# Designing a nanobody against a gamma-glutamylcyclotransferase family protein

A lone proline, its side chain curled back onto its own backbone, marks one site on a gamma-glutamylcyclotransferase family protein from Rhabditida. It lies in a loop, and the strands nearby mix isoleucines with charged and polar residues. This protein is our target, and the binder is a nanobody of 118 residues.

Target sequence: MENNIYVFVYGTLKKNEPNNHVISDTKTGCHEFISSAKTIPKYTLVVGTKFNIPFCLEIKNKGNQIVGEVYKIDSKKLEVLDELEGYPKFYTRKLIDVICEDGNILKAWIYLLPKYGDEFLKEVSEEMICYSSKGSHGREYVTRSQREERDRNYRLRENPLYYVGLGQDV

Starting nanobody: QVQLVESGGGLVQAGGSLRLSCAASGSISDNYVMGWYRQAPGKERELVAAIVLETGNTYYADSVKGRFTISRDNAKNTVYLQMNSLKPEDTAVYYCAAKDSVTNQIYWGQGTQVTVSS

Co-folded model of the target and the binder:
Amino acid sequence: MENNIYVFVYGTLKKNEPNNHVISDTKTGCHEFISSAKTIPKYTLVVGTKFNIPFCLEIKNKGNQIVGEVYKIDSKKLEVLDELEGYPKFYTRKLIDVICEDGNILKAWIYLLPKYGDEFLKEVSEEMICYSSKGSHGREYVTRSQREERDRNYRLRENPLYYVGLGQDV
Amino acid sequence: QVQLVESGGGLVQAGGSLRLSCAASGSISDNYVMGWYRQAPGKERELVAAIVLETGNTYYADSVKGRFTISRDNAKNTVYLQMNSLKPEDTAVYYCAAKDSVTNQIYWGQGTQVTVSS
Repeated sequence: MENNIYVFVYGTLKKNEPNNHVISDTKTGCHEFISSAKTIPKYTLVVGTKFNIPFCLEIKNKGNQIVGEVYKIDSKKLEVLDELEGYPKFYTRKLIDVICEDGNILKAWIYLLPKYGDEFLKEVSEEMICYSSKGSHGREYVTRSQREERDRNYRLRENPLYYVGLGQDV
Repeated sequence: QVQLVESGGGLVQAGGSLRLSCAASGSISDNYVMGWYRQAPGKERELVAAIVLETGNTYYADSVKGRFTISRDNAKNTVYLQMNSLKPEDTAVYYCAAKDSVTNQIYWGQGTQVTVSS
């Protein structure tokens, strides 16, 4: 009798990507990998900030159908993902149509960066259709452990190239 | 209940064009996704193109991108598949499908034969 909740992940939550353990952790809710999938709506997928974070952006009349993965999850896992993504303060999420490898079309949640400035857009990588942390963009994701020393050094100033896309309160 | 009737199939020379139509009757609403699948002899049925009725967003298989266009008649519950630059590899039975995105119920047409001769 569980409602089916699907999430489409395009970045570090994918299999073999640095944050997959967040979605796969059985202590924080249930998950089931469904399929590789592609978004039917178009998004601009880029890597940005000093931590090389993947973002999907909605830019009118631009973008591509994005390759990622669909997971079936419970409401507990959705809360965990919302906390990870800083929803609703940082990311927003939308229920969108995605197409699975077998041709099945599902409604799934996607996390989107709703606010960003021109300085962020100048800083980001070229757009891509399929993200890999070690992909050809050359901007490998900076894990939490790698950030600790550098984060301490950045406490006293905001860098507009790295923080504008994450909001001013970050 | 949804009933789907395909038309427009036939025999065409390579490089030619065909337009398939799928008329839907019954309870079709904007929460449906409509599309075209095809099945060649000895092969699995594959999705060719789809249109999300609520948004108008479309999807195309890589094998048909740039050659096929799916569209909807705004005044009718009818979707079309315009097939240009046809190749012998496009020979198949083409099936219209409609999927209720809320219930996940899928409805199939009876199929229409497309044959592309070289």

Every structure and every effect on binding described here is computed, and none is measured. Residues are numbered sequentially along each chain, without an antibody numbering scheme. Each variant is compared with the parent sequence, meaning the best design up to that point.

## Ile106Gln

The first swap replaces Ile106, in the nanobody's CDR3, with glutamine. The starting design cannot be placed reliably on the target, so the isoleucine has no contacts we can assign.

The swap is computed to be favorable, and this variant becomes the parent sequence. Gln106 makes no consistent contact with the target, so the interface does not explain the gain. A polar side chain may suit this position better, or may influence how CDR3 sits.

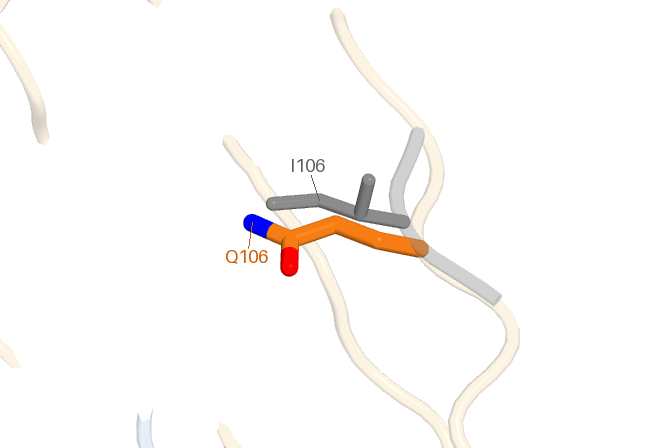
Ile106Gln, with the old side chain in gray and the new one in orange; target residues are blue in these close-ups, though none is near enough to appear here. In every panel, a dashed line is a polar contact in that particular model; only those that persist from model to model count as bonds in the text.

## Ser101Tyr

Also in CDR3, Ser101 rests against the target's Lys107. This variant exchanges its small side chain for the large ring of tyrosine.

Affinity is expected to fall sharply, and the parent sequence keeps serine. The model no longer settles on a binding arrangement. Aromatic rings often lie well along a lysine's hydrocarbon stem, but only where there is room, and the likely inference is that tyrosine is too bulky here.

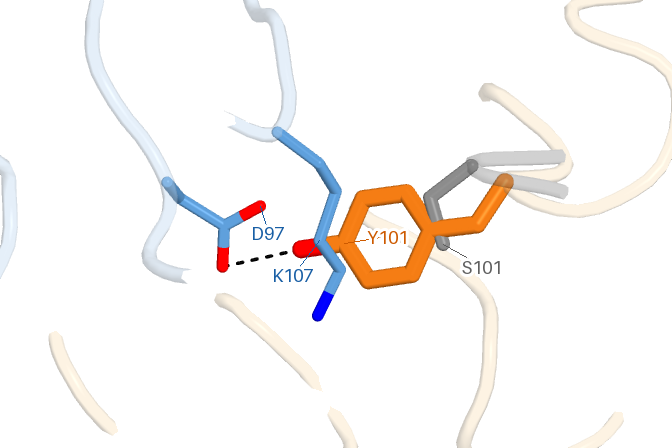
Ser101Tyr, shown with target residues Asp97 and Lys107.

## Tyr59Leu

Tyr59, in the nanobody's CDR2, lies against Ile99 on a strand of the target. Leucine offers a hydrophobic side chain without the ring.

This swap is computed to be strongly unfavorable and is dropped. No dependable complex emerges. Hydrophobic character alone appears insufficient: a branched leucine probably cannot cover the surface that a broad, flat ring does.

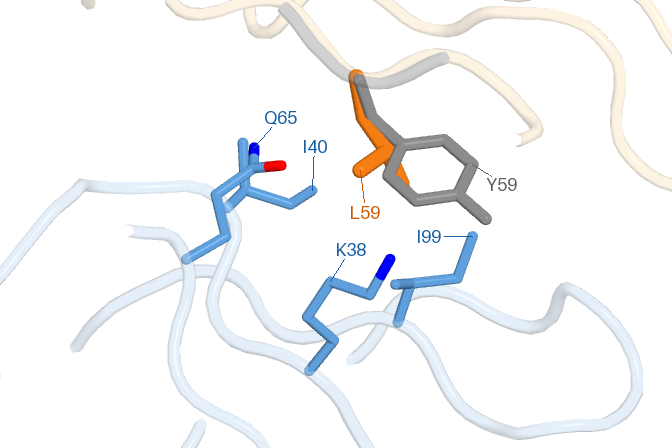
Tyr59Leu, shown with target residues Lys38, Ile40, Gln65 and Ile99.

## Tyr59Lys

Here the same tyrosine, with its contact to the target's Ile99, gives way to a long, flexible, positively charged lysine.

The variant is expected to reduce affinity greatly, so tyrosine stays. Again the nanobody's position becomes uncertain. Lysine lacks the ring, as leucine does, and it may pay a further price for bringing charge toward an isoleucine and the target's own Lys38.

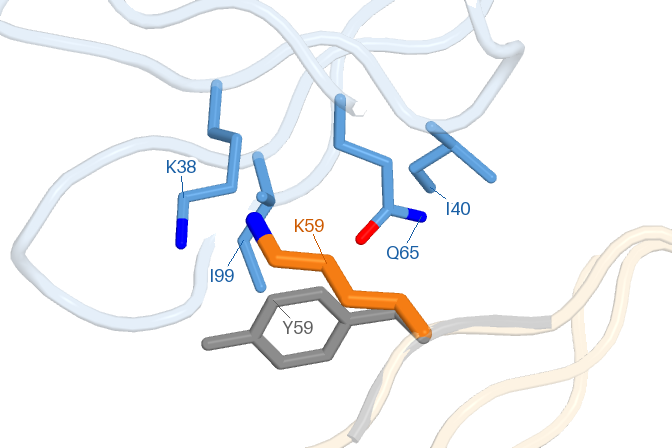
Tyr59Lys laid onto the parent sequence's pose, with target residues Lys38, Ile40, Gln65 and Ile99.

## Asn57Phe

Asn57, in CDR2, only grazes the target loop that carries Ile40 and Pro41. Phenylalanine replaces its small polar amide with a nonpolar ring.

The computed effect is highly unfavorable, and the swap is discarded. The model cannot dock this variant with any certainty, leaving no new contacts to inspect. A nearby isoleucine and proline evidently do not guarantee a place for a ring. Its bulk, or the loss of the amide, could be responsible.

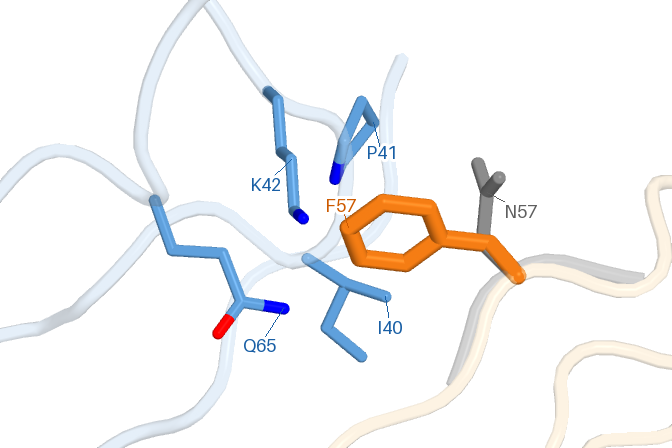
Asn57Phe laid onto the parent sequence's pose, with target residues Ile40, Pro41, Lys42 and Gln65.

## Tyr59Phe

This variant removes just the hydroxyl from the nanobody's Tyr59, whose side chain sits against the target's Ile99.

The swap is expected to enhance affinity, and it enters the parent sequence. Phe59 retains the contact with Ile99, while the nanobody's framework residue Tyr37 now meets the target's Gly103. Read alongside leucine and lysine, this suggests that the ring is the useful part of tyrosine. The hydroxyl may be costly to hold in partly nonpolar surroundings, and its removal may let the nanobody settle a little differently.

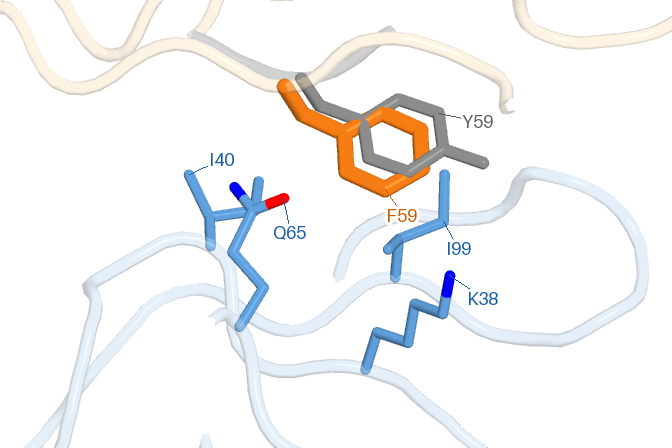
Tyr59Phe, shown with target residues Lys38, Ile40, Gln65 and Ile99.

## Ala50Val

The methyl group of Ala50, in CDR2, just reaches Ile105 on a target strand. Valine adds two carbons in a compact branch.

A favorable change is computed, and valine is carried forward. Val50 now presses against Ile105, and the nanobody's Phe59 gains contact with the target's Gln65. The probable reason is that valine fills a small gap, burying more nonpolar surface without crowding its neighbors.

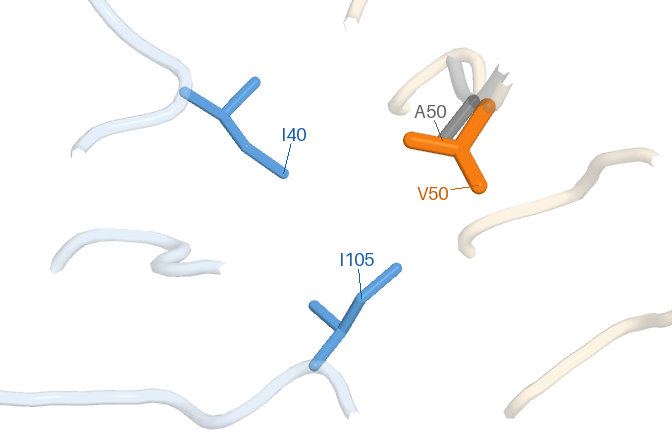
Ala50Val, shown with target residues Ile40 and Ile105.

## Lys99Gly

The nanobody's Lys99, in CDR3, makes hydrogen bonds to the target's Asn104 and to the backbone of its Ile105. Glycine removes the side chain altogether.

Expected affinity drops steeply, and lysine is retained. The variant has no well-defined position on the target. Those hydrogen bonds plausibly fix CDR3 against the strand, although glycine also makes a backbone more flexible, and this swap cannot separate the two effects.

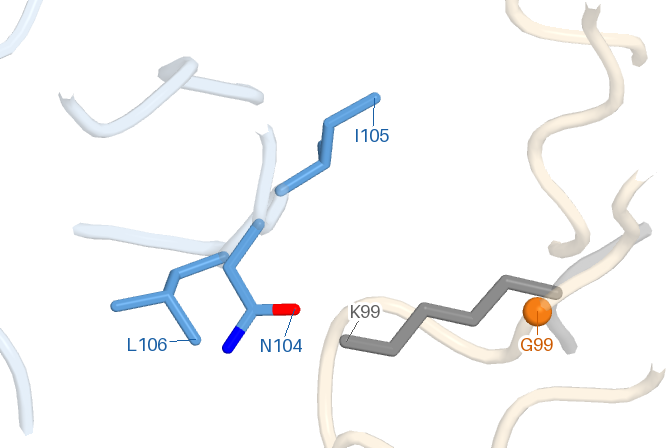
Lys99Gly, shown with target residues Asn104, Ile105 and Leu106.

## Ser101Val

We return to the nanobody's Ser101 and its contact with the target's Lys107, this time substituting valine.

The swap is computed to be essentially neutral, so the parent sequence is unchanged. Val101 keeps the contact with Lys107, and the nanobody's Glu54 forms a salt bridge with that same lysine. An added salt bridge need not bring a net gain, since both charges give up favorable interactions with water. With serine and valine tolerated and tyrosine not, size seems to matter more here than polarity.

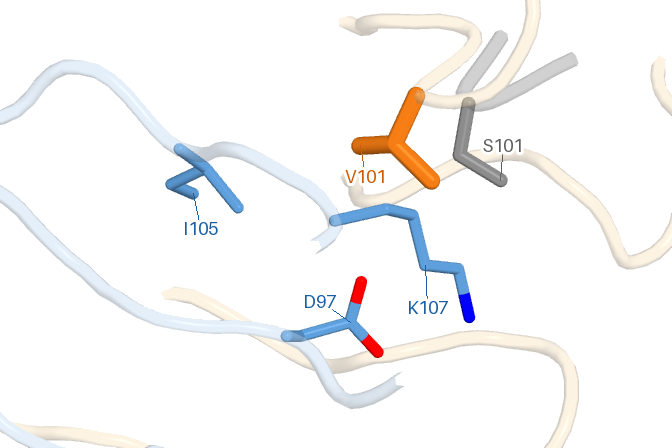
Ser101Val, shown with target residues Asp97, Ile105 and Lys107.

## Asn57Gln

The nanobody's Asn57 brushes the target's Ile40 and Pro41. Glutamine preserves its amide and extends it by one carbon.

Little change in affinity is expected, and asparagine stays. Gln57 makes firmer contact with Pro41, but the nanobody's Phe59 loses its contact with the target's Ile40. The gain and the loss may roughly cancel.

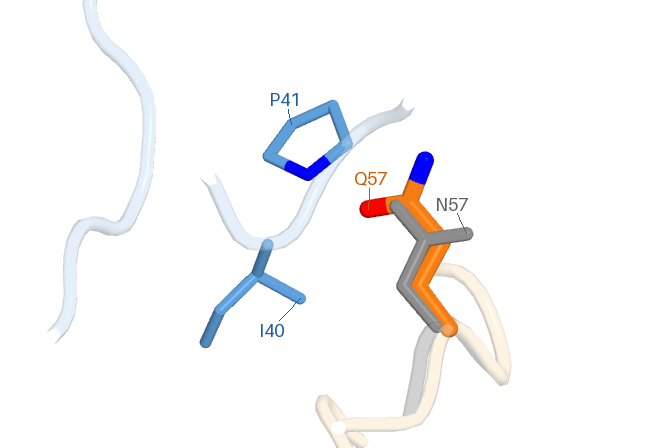
Asn57Gln, shown with target residues Ile40 and Pro41.

## Val50Pro, Val52Leu and Thr58Asp

This variant makes three swaps in CDR2: Val50Pro, Val52Leu and Thr58Asp. In the parent sequence, Val50 contacts the target's Ile105, Val52 lies against its Ile40 and Asp97, and Thr58 forms a backbone hydrogen bond to its Gln65.

Together the swaps are computed to be very unfavorable, and none is kept. The model finds no trustworthy arrangement for the complex. Proline could distort the backbone, leucine could crowd a space suited to valine, and aspartate could alter local backbone preferences. Because they arrive together, we cannot assign the loss to any one.

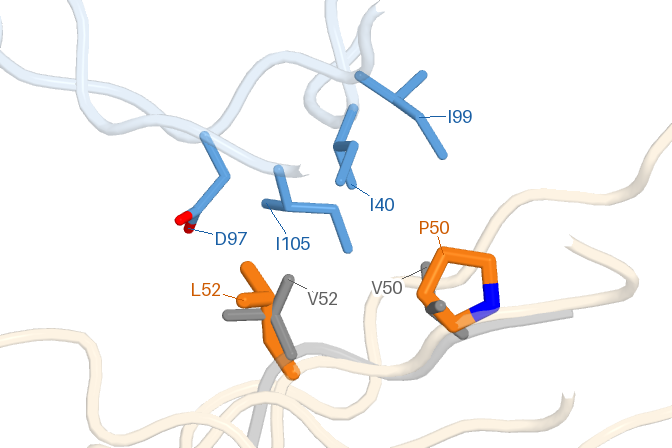
Val50Pro and Val52Leu laid onto the parent sequence's pose, with target residues Ile40, Asp97, Ile99 and Ile105.

## Asn57Leu

Leucine resembles asparagine in shape but is nonpolar. Here it replaces the nanobody's Asn57, which lightly touches the target's Ile40 and Pro41.

This swap is expected to reduce affinity substantially and is set aside. Leu57 does sit against Pro41, so the contacts alone do not account for the loss. Since glutamine is tolerated while leucine and phenylalanine are not, the position may need a polar group, perhaps because it remains partly exposed to water.

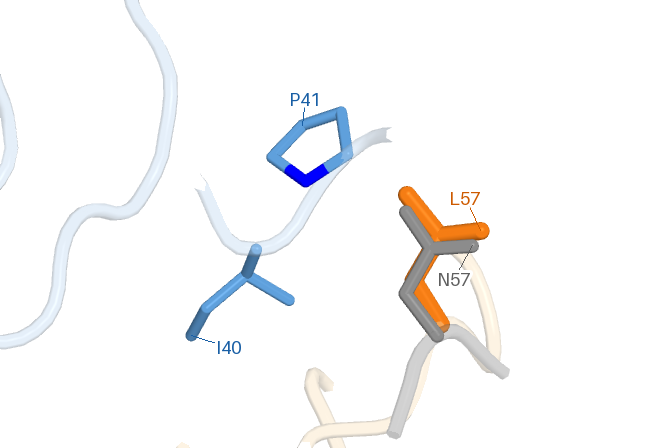
Asn57Leu, shown with target residues Ile40 and Pro41.

## Asp30Ser, Thr58Glu and Ser101Val

Each CDR receives one swap: Asp30Ser in CDR1, Thr58Glu in CDR2 and Ser101Val in CDR3. Asp30 has no persistent target contact, Thr58 makes its backbone hydrogen bond to the target's Gln65, and Ser101 touches the target's Lys107.

The combination is computed to be favorable, and all three swaps join the parent sequence. Ser30 stays clear of the target, Glu58 keeps the backbone hydrogen bond, and Val101 still meets Lys107. These unchanged contacts leave the gain unexplained. Ser101Val was neutral alone, which points toward the other swaps or a joint effect, but neither Asp30Ser nor Thr58Glu is isolated.

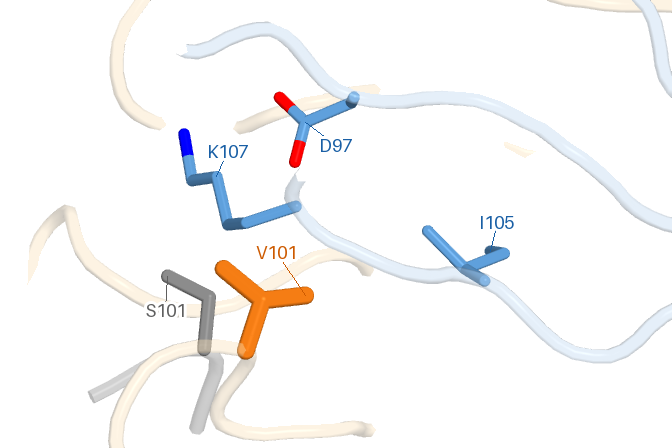
Ser101Val, one of this variant's three swaps, shown with target residues Asp97, Ile105 and Lys107.

## Asn57Gln in the updated parent sequence

The nanobody's Asn57, now next to Glu58, still skims the target's Ile40 and Pro41. It is again changed to glutamine.

Once more the computed effect is negligible, and the swap is not adopted. Gln57 leans on Pro41, and the nanobody's framework residue Leu47 gains contact with the target's Gly103. The same outcome in two backgrounds suggests that either amide serves about equally well.

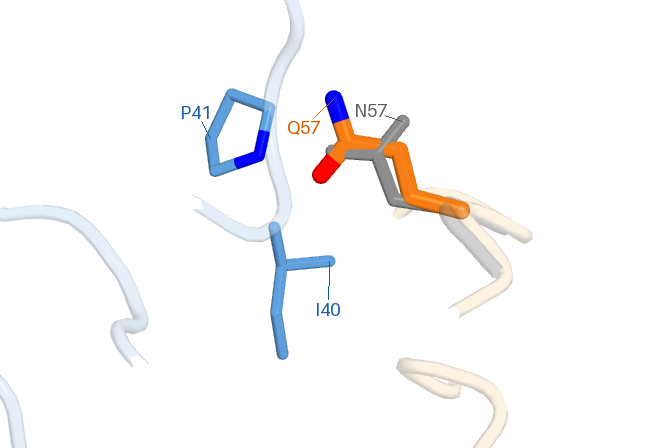
Asn57Gln in the updated parent sequence, shown with target residues Ile40 and Pro41.

## Asn57Met

Methionine brings a flexible, unbranched, nonpolar side chain to the nanobody's position 57, where asparagine makes only glancing contact with the target's Ile40 and Pro41.

A large reduction in affinity is expected, so asparagine remains. Met57 lies against both loop residues, while the nanobody's Val52 loses contact with the target's Asp97. All three hydrophobic replacements here fare poorly despite their different shapes, which supports a preference for polarity. More contact at one position does not necessarily improve the interface as a whole.

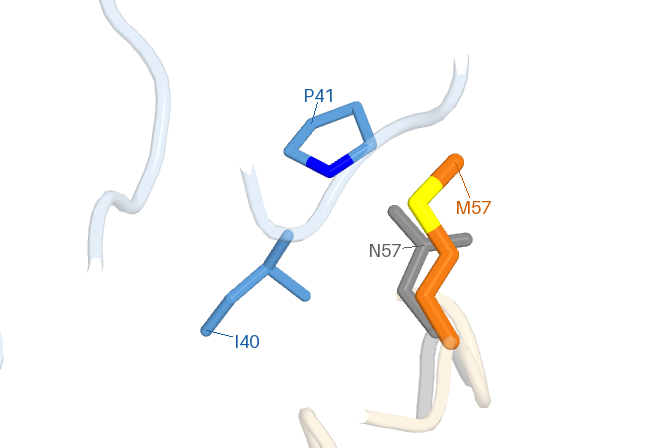
Asn57Met, shown with target residues Ile40 and Pro41.

## Phe59Thr

The nanobody's Phe59 now spans the target's Lys38, Ile40, Gln65 and Ile99. This variant substitutes the small, hydroxyl-bearing threonine.

The swap is computed to be severely unfavorable, and phenylalanine is kept. Thr59 touches Ile40 and forms a hydrogen bond to Gln65, but no longer reaches Lys38 or Ile99. The nanobody's Glu54 gains a salt bridge with the target's Lys107. Meanwhile, its Glu58 loses the backbone hydrogen bond to Gln65, and its Asp62 loses a salt bridge with Lys38. The ring probably supports these neighboring interactions as well as its own, and the new polar contacts do not appear to compensate.

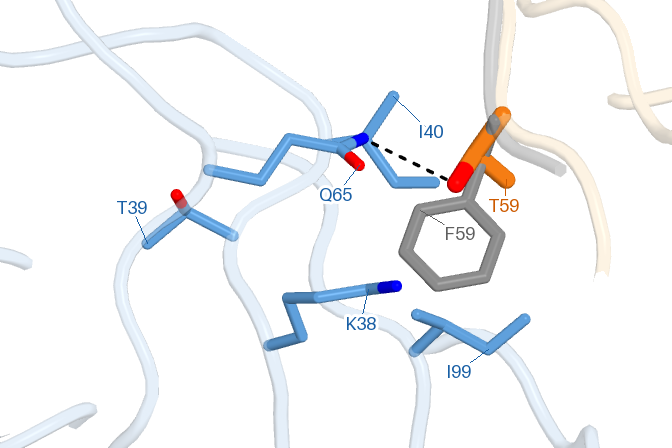
Phe59Thr, shown with target residues Lys38, Thr39, Ile40, Gln65 and Ile99.

## The resulting nanobody

The best design overall carries Asp30Ser, Ala50Val, Thr58Glu, Tyr59Phe, Ser101Val and Ile106Gln. It is computed to be far more favorable than the starting nanobody, and its interface is predicted with confidence.

Final sequence: QVQLVESGGGLVQAGGSLRLSCAASGSISSNYVMGWYRQAPGKERELVAVIVLETGNEFYADSVKGRFTISRDNAKNTVYLQMNSLKPEDTAVYYCAAKDVVTNQQYWGQGTQVTVSS

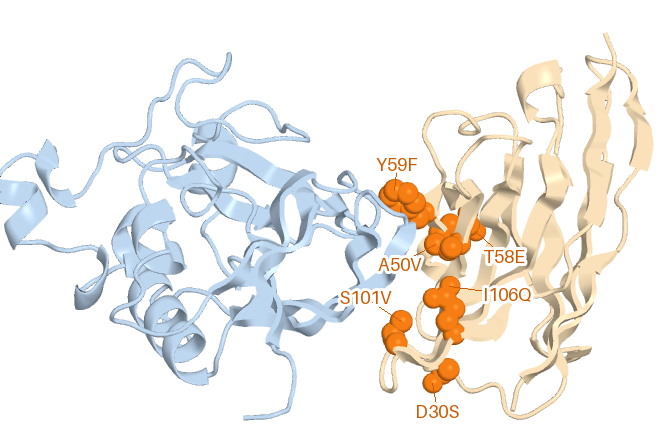
The final complex, with the target in pale blue, the nanobody in pale orange, and the side chains that differ from the start as orange spheres.

## What this target wants from a binder

The predictions favor close nonpolar cover for the target's three isoleucines. An aromatic ring at nanobody position 59, preferably phenylalanine, lies across Ile40 and Ile99 and reaches Lys38 and Gln65. Compact aliphatic side chains complete the cover: the nanobody's Val33 and Val50 meet Ile105, its Leu47 meets Ile99, and its Val52 meets Ile40 and Asp97.

Polar contacts accompany this packing. The predictions favor keeping the nanobody's Lys99, which hydrogen bonds to the target's Asn104 and Ile105 backbone. In the modelled complex, the nanobody's Tyr37 bonds to the Gly103 backbone, its Glu58 backbone bonds to Gln65, and its Asp62 pairs with Lys38, though no single swap tests these three.

At nanobody position 57, beside the target's Pro41, the predictions favor asparagine or glutamine. At position 101, against the target's Lys107, they favor a small residue such as serine or valine, and at position 106, away from the target, glutamine over isoleucine. They disfavor hydrophobic side chains at 57, a bulky ring at 101, removing the lysine at 99, and giving up the ring at 59.